Mutating a minibinder against an Actinomycetota hydrolase

The target is a hydrolase from Actinomycetota, or possibly one domain of it.

Target sequence: MADFNVPSTALLLMDFQKSIINRFGEAGTELMPKVAAVKKAAEDVGMLVILVRVTFRSGYPEISDNNVRFSGVKTRGLLTEDDPESSFHEALVPNSAQLVVTKNRVSAFHSTSLEQLLNVREIKHLVLAGVATSGCVLSTFIDGSDRDFKISVIEDCCLDADAEITNFLMKRIFAPNATILSSKDFIAGLI

Starting minibinder: GADFYLNMGLHEIRDFFDFLHDEKPGDPFNDPDPENAFVIDPSMSIEENLYEAYQDFLEFRAR

Structure prediction before any mutation:
Amino acid sequence: MADFNVPSTALLLMDFQKSIINRFGEAGTELMPKVAAVKKAAEDVGMLVILVRVTFRSGYPEISDNNVRFSGVKTRGLLTEDDPESSFHEALVPNSAQLVVTKNRVSAFHSTSLEQLLNVREIKHLVLAGVATSGCVLSTFIDGSDRDFKISVIEDCCLDADAEITNFLMKRIFAPNATILSSKDFIAGLI
Amino acid sequence: GADFYLNMGLHEIRDFFDFLHDEKPGDPFNDPDPENAFVIDPSMSIEENLYEAYQDFLEFRAR
């Protein structure tokens, strides 16, 4: 059973936004109650919870034509700040004290305030949940590892286009370098 | 073989999955061309599927 040093641990809930979750269909819908339960349990014990979102200002000033992937986001008109579908999923409505990190690339660390927010609070341990497993979760895991954070990943609060991709990453890539937890084990480890 | 990932550093793993998103997109935000999409062949293990895509990645990187 995982035990957490709550004052030095942060839960990162990444890219659980309406339009993103909707593209995963039923798998996305089934994911969100687990994510909500994890968020509530962390908050109930006073663990730092940071919501991460990916959005762009109108006109996409943050996107370069050199970036093939994000040029596609611009061409398709996705994830603008003024689109209601860019908002956090209703299961994760932030309260007034909620810390929110907005990113414009894959990793939650890339050109954001995340590292500063973590360092000011002397966070040593990151607990990761998010979509997609092979996207922001993988990239944030790597950046967090490179910054000497201890990493845990909540495997049933991560999702990818194919469940087998999530399972491969958990078993073969994350597990040698991190603690892998279920949502139930995370919650049980808080009490 | 299907254990190809054991010799990869984490940054190469990131580059490989970035390649899968860019060249064989499974990204839910893209409207993927079915001919280019990374598609799991259920007759093979996930490791075998990824190993075949990894060969394409090596060719891409060598350019």
């Amino acid at each position: 059973m995982a035990d957490f040093n709550v004052p030095s641990t942060a839960l990162l809930l990444m890219d659980f936004q309406k339009s993103i979750i909707n593209r995963f269909g039923e798998a996305g819908t089934e994911l969100m109650p687990k994510v909500a339960a994890v968020k509530k349990a962390a908050e109930d014990v006073g663990m730092l919870v940071i919501l991460v979102r990916v959005t762009f200002r109108s006109g996409y000033p943050e996107i370069s034509d050199n970036n093939v992937r994000f040029s596609g986001v611009k061409t398709r008109g996705l994830l603008t700040e003024d689109d209601p579908e860019s908002s956090f999923h209703e299961a994760l409505v932030p309260n007034s004290a909620q810390l929110v990190v907005t990113k414009n690339r894959v990793s939650a660390f890339h050109s954001t305030s995340l590292e500063q927010l973590l360092n000011v609070r002397e966070i040593k341990h990151l607990v990761l949940a998010g979509v997609a497993t092979s996207g922001c979760v993988l990239s944030t895991f790597i950046d967090g590892s490179d910054r000497d954070f201890k990493i845990s990943v909540i495997e049933d609060c991560c999702l990818d286009a194919d469940a087998e991709i999530t399972n491969f990453l958990m078993k073969r890539i994350f597990a040698p370098n991190a603690t892998i937890l279920s949502s139930k084990d995370f919650i049980a480890g808080l009490i | 073989g299907a254990d190809f990932y054991l010799n990869m550093g984490l940054h190469e793993i990131r580059d490989f999955f970035d390649f899968l998103h860019d060249e064989k997109p499974g990204d839910p935000f893209n409207d993927p061309d079915p001919e280019n999409a990374f598609v799991i062949d259920p007759s093979m293990s996930i490791e075998e599927n990824l190993y075949e895509a990894y060969q394409d990645f090596l060719e891409f990187r060598a350019r």

All structures and effects on binding described here come from a structure prediction model, and none from a laboratory experiment.

The first mutant introduces P28Y and A53M into the binder, and it is a far poorer predicted binder than the start. The loop residue P28 originally rests against target F24, while A53, in the second helix, has no stable contact with the target. The mutant cannot be placed reliably on the target, so contacts do not show which mutation is responsible. The starting sequence remains the working design.

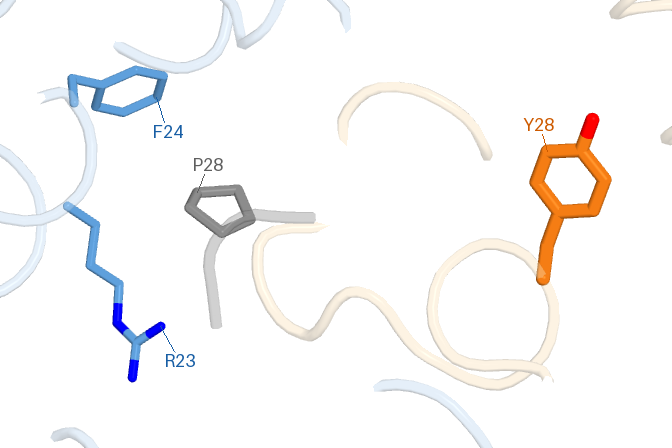
P28Y is overlaid on the earlier pose near target R23 and F24, with the old side chain gray, the new one orange and target residues blue. Throughout, dashed lines are the polar contacts of just the one model drawn; only those that persist from model to model count as bonds in the text.

F29L with V39T outperforms the working design in silico. In the binder's loop, F29 leans on target L79 and has a backbone hydrogen bond with target R76. Leucine keeps the bond but gives up the L79 contact. Position 39 stays off the interface as either valine or threonine, and binder F17 loses touch with target I165. These contacts do not explain the gain. Both mutations are carried forward.

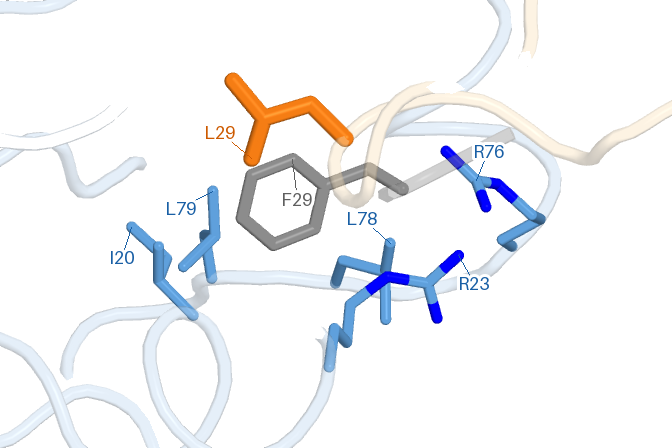
F29L is shown with target I20, R23, R76, L78 and L79.

Combining E23R with P28Y gives a poorer predicted binder. Binder position 23 makes no lasting target contact with either charge. P28 lies against target R23 and F24 and has a backbone hydrogen bond with that arginine, whereas tyrosine lacks the bond and meets target R23, V73 and L78. Binder K24 gains a salt bridge to target D160. Either the altered loop contacts or the charge reversal could be the cost, and neither mutation is kept.

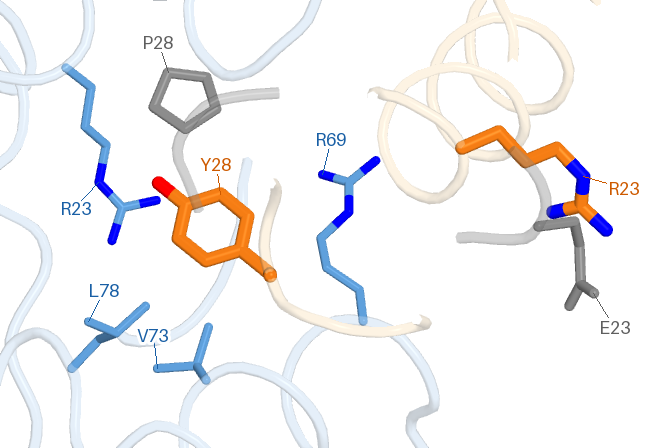
P28Y and E23R appear with target R23, R69, V73 and L78, the old binder overlaid on the new pose.

The mutant carrying Y5F, L10F and N49A underperforms by a wide margin in silico. Without its hydroxyl, binder residue 5 loses the hydrogen bond to target R172, though the ring still lies against target F168 and R172 and now reaches I173. F10 keeps leucine's contacts with target F141 and I142 and adds N177, while position 49 stays off the interface. Binder D3 gains a salt bridge to target R172, but binder H11 and I40 come away from target I142 and D162, respectively. The missing hydrogen bond or crowding by the larger F10 may outweigh the additions. The working design stands.

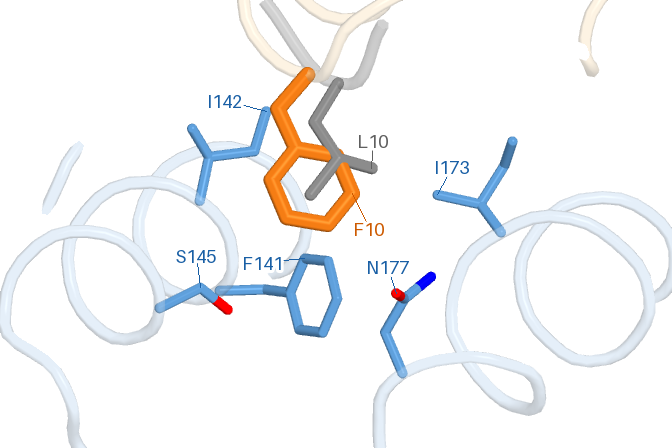
L10F is shown among target F141, I142, S145, I173 and N177.

With N30D and E47G, the design becomes a much poorer predicted binder. N30 only grazes target R69 and R76, and aspartate gains a salt bridge to R76 and a backbone hydrogen bond with target R23. Glycine, however, removes the side chain with which E47 covers target F168 and pairs with target R172. Glycine also tends to destabilize helices, so E47G is the likelier cause, although it is not tested alone. Both mutations are dropped.

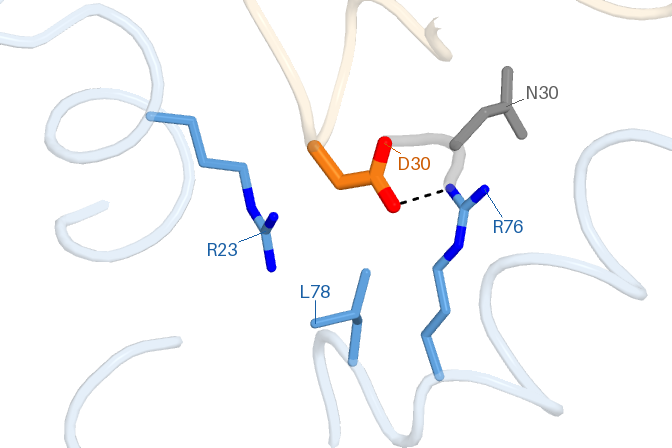
N30D appears with target R23, R76 and L78, the old binder overlaid on the new pose.

D22R plus F38L underperforms in silico. Binder D22 touches target V68 and forms a salt bridge with target R69. Arginine retains only the V68 contact and brings a positive charge near another, which plausibly explains the decline. Binder residue 38 merely brushes target I165 before and after. The working design is unchanged.

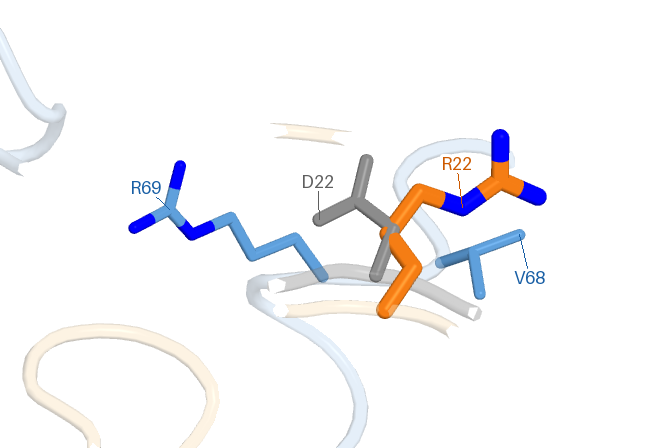
D22R is shown beside target V68 and R69.

H21F and N30Y together make a far poorer predicted binder, and they are set aside. Binder H21 lies against target R69 and hydrogen bonds to both the backbone and side chain of target S134. Phenylalanine preserves the R69 contact but has no polar atoms for those bonds. Y30 settles against target R69 and F70, more closely than asparagine does. The loss at S134 is a likely explanation, though the tyrosine may contribute.

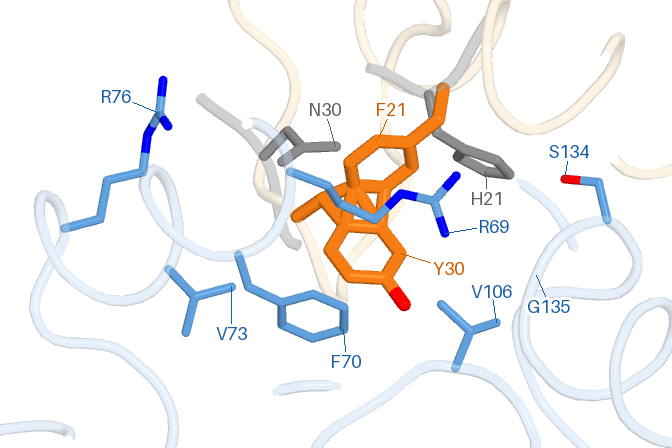
N30Y and H21F are shown with target residues including R69, F70, R76 and S134.

The combination of F17Y, D22N and I40L underperforms severely in silico. In the working design, F17 sits among target S134, L138, F168 and L169, D22 pairs with target R69, and I40 touches target D162. The mutant has no dependable modelled placement, so we can only infer that a hydroxyl in a largely hydrophobic site, or the loss of a negative charge, is costly. None of the mutations is retained.

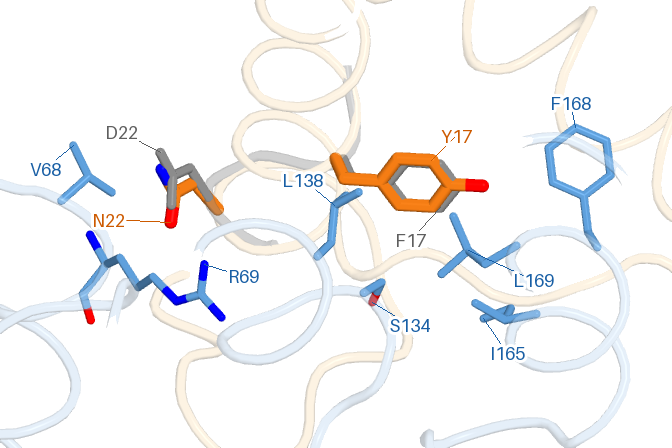
F17Y and D22N are shown with target residues including V68, R69, L138, F168 and L169.

A mutant with G26L, P28Y and N30R is a better predicted binder. Where glycine only skims target A161, L26 supplies a hydrophobic side chain against target I165. Y28 keeps the backbone hydrogen bond with target R23 and the contact with target F24, and adds target A132. R30 lies along target G72 and R76, and binder D27 now meets target R69. P28Y also occurs in the earlier, poorer mutants, so its effect may depend on its neighbors, or its partners may decide the result. All three mutations enter the working design.

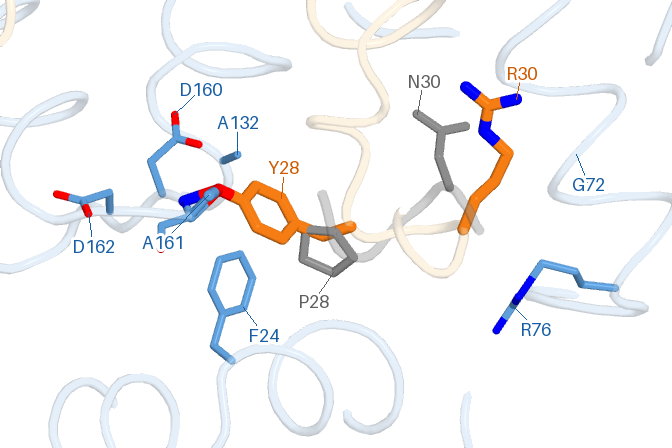
P28Y and N30R are shown with target residues including F24, G72, R76 and A132.

Introducing H11A, F17E and R30L yields a much poorer predicted binder, and the working design stays as it is. The mutant's position on the target is uncertain. Alanine cannot reproduce H11's hydrogen bond to target D146, and leucine replaces the arginine beside target G72 and R76. Glutamate would put a charge against hydrophobic target L138, F168 and L169, which is chemically the most suspect change.

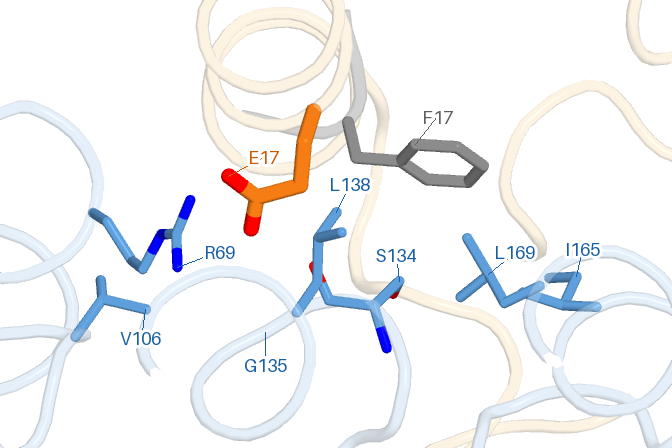
F17E is overlaid on the earlier pose, with target residues including S134, L138, I165 and L169.

R14Y, D22W and D27Q together greatly underperform the working design in silico. Binder R14 normally lies over target I142, hydrogen bonds to target S139 and forms a salt bridge with target D143, while binder D22 and D27 both engage target R69. No trustworthy arrangement emerges for the mutant. Removing charges that complement the target probably hurts, as may the added bulk, and the mutant is discarded.

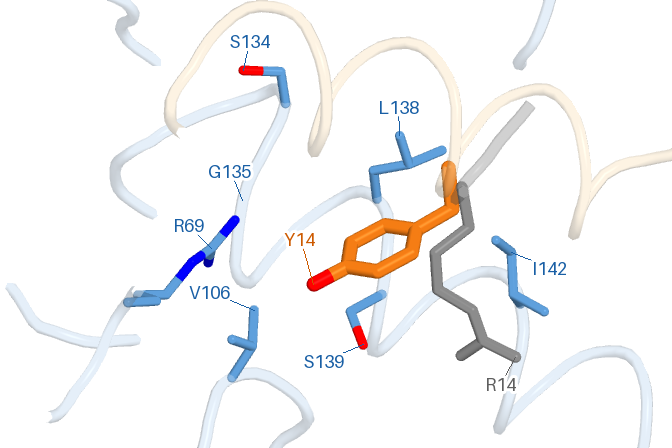
R14Y is shown with target residues including R69, L138, S139 and I142.

The mutant bearing Y5Q, D18N and R30W is a far poorer predicted binder. Q5 loses tyrosine's contact with target F168 and its hydrogen bond to target R172. N18 reduces a salt bridge with target R69 to a hydrogen bond, and W30 makes only glancing contact with target R23 and R76. Elsewhere, binder D22 loses its salt bridge to R69, binder I13 leaves target L138, and binder R14 loses its hydrogen bond to target S139. The cost seems spread across the interface, and nothing is carried forward.

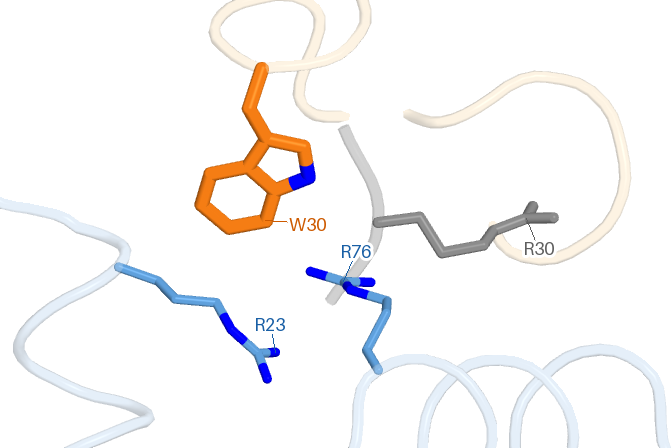
R30W appears with target R23 and R76, the old binder overlaid on the new pose.

Paired with I40V, L26Y outperforms the working design in silico. Y26 keeps leucine's contact with target I165 and adds a hydrogen bond to target S134, while V40 touches target D162 as isoleucine does. Binder H21 and Y28 draw against target S134 and R23, respectively, and binder L29 trades target I20 for R69. Binder D27 leaves R69, and binder R14 loses a hydrogen bond to target S139. The new hydroxyl is a plausible source of the gain, though it is not isolated. Both mutations are kept.

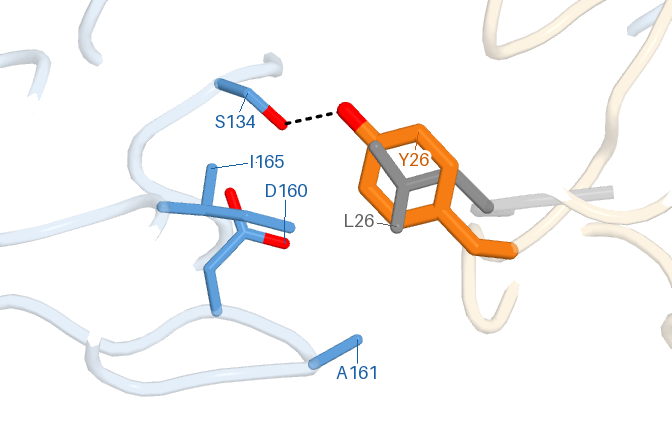
L26Y is shown with target S134, D160, A161 and I165.

L10R with F17I produces a much poorer predicted binder, for which no reliable complex is modelled. Arginine would bring a charge to target F141 and I142, where binder L10 rests. Isoleucine probably fills the space by target L138, F168 and L169 less well than F17's ring. Either could be responsible, and neither is adopted.

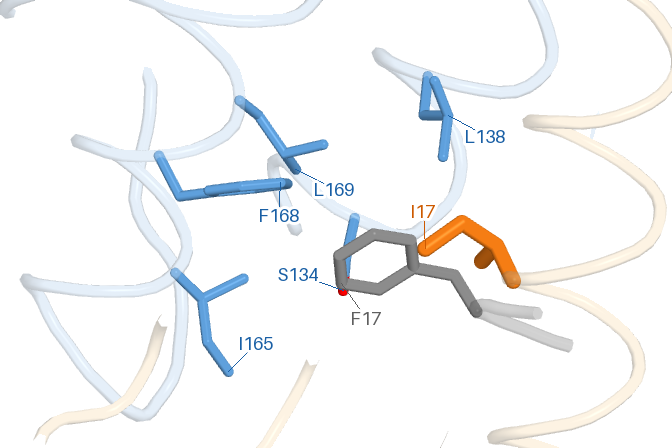
F17I is shown among target S134, L138, I165, F168 and L169.

The Y26W and L29N mutant underperforms in silico. W26 touches target A161 in place of I165 and lacks the hydrogen bond to target S134. N29 keeps the backbone hydrogen bond with target R76 but loses leucine's contacts with target R69, F70 and V73. Binder H21 and R30 also lose packing against target S134 and R69, respectively. The loop appears to fit less closely, and the mutations are not kept.

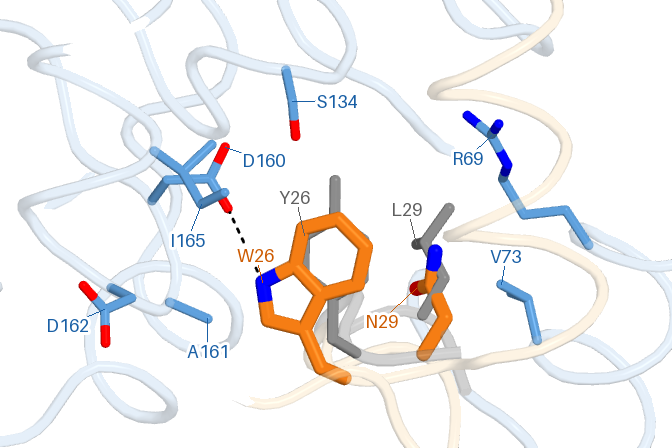
L29N and Y26W are shown with target residues including R69, V73, S134, A161 and I165.

The best design overall therefore differs from the start by G26Y, P28Y, F29L, N30R, V39T and I40V, all in loop positions. It is a far better predicted binder than the start, with a confidently modelled interface.

Final sequence: GADFYLNMGLHEIRDFFDFLHDEKPYDYLRDPDPENAFTVDPSMSIEENLYEAYQDFLEFRAR

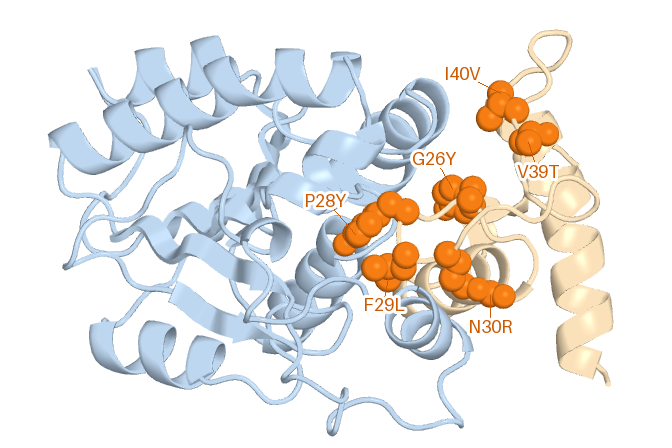
The whole final complex is shown with the target pale blue, the binder pale orange and the side chains that differ from the start as orange spheres.

The predictions favor a first helix that matches both the hydrophobic and polar parts of this target. Leucine at binder position 10 suits target F141 and I142, and phenylalanine at 17 suits target L138, F168 and L169. Around them, binder H11 bonds to target D146, binder R14 pairs with target D143, and binder H21 bonds to target S134. Acidic residues are favored at 18 and 22, near target R69, although only D18 retains its salt bridge in the final model. Target F168 and R172 are best served by binder Y5 and E47, each combining close contact with a polar interaction, while binder I46 and L50 also cover F168.

In the binder's long loop, the predictions favor tyrosine at 26 to span target S134 and I165, tyrosine at 28 against target I20, R23 and F24, and leucine at 29 against target R69, F70 and V73, with arginine at 30 beside them. They disfavor charged or reshaped side chains at 10 and 17, loss of hydrogen bonding groups at 5, 21 and 26, and removal of the charges at 14, 18, 22 and 47. Because every mutant changes several residues, these preferences are inferred from combinations.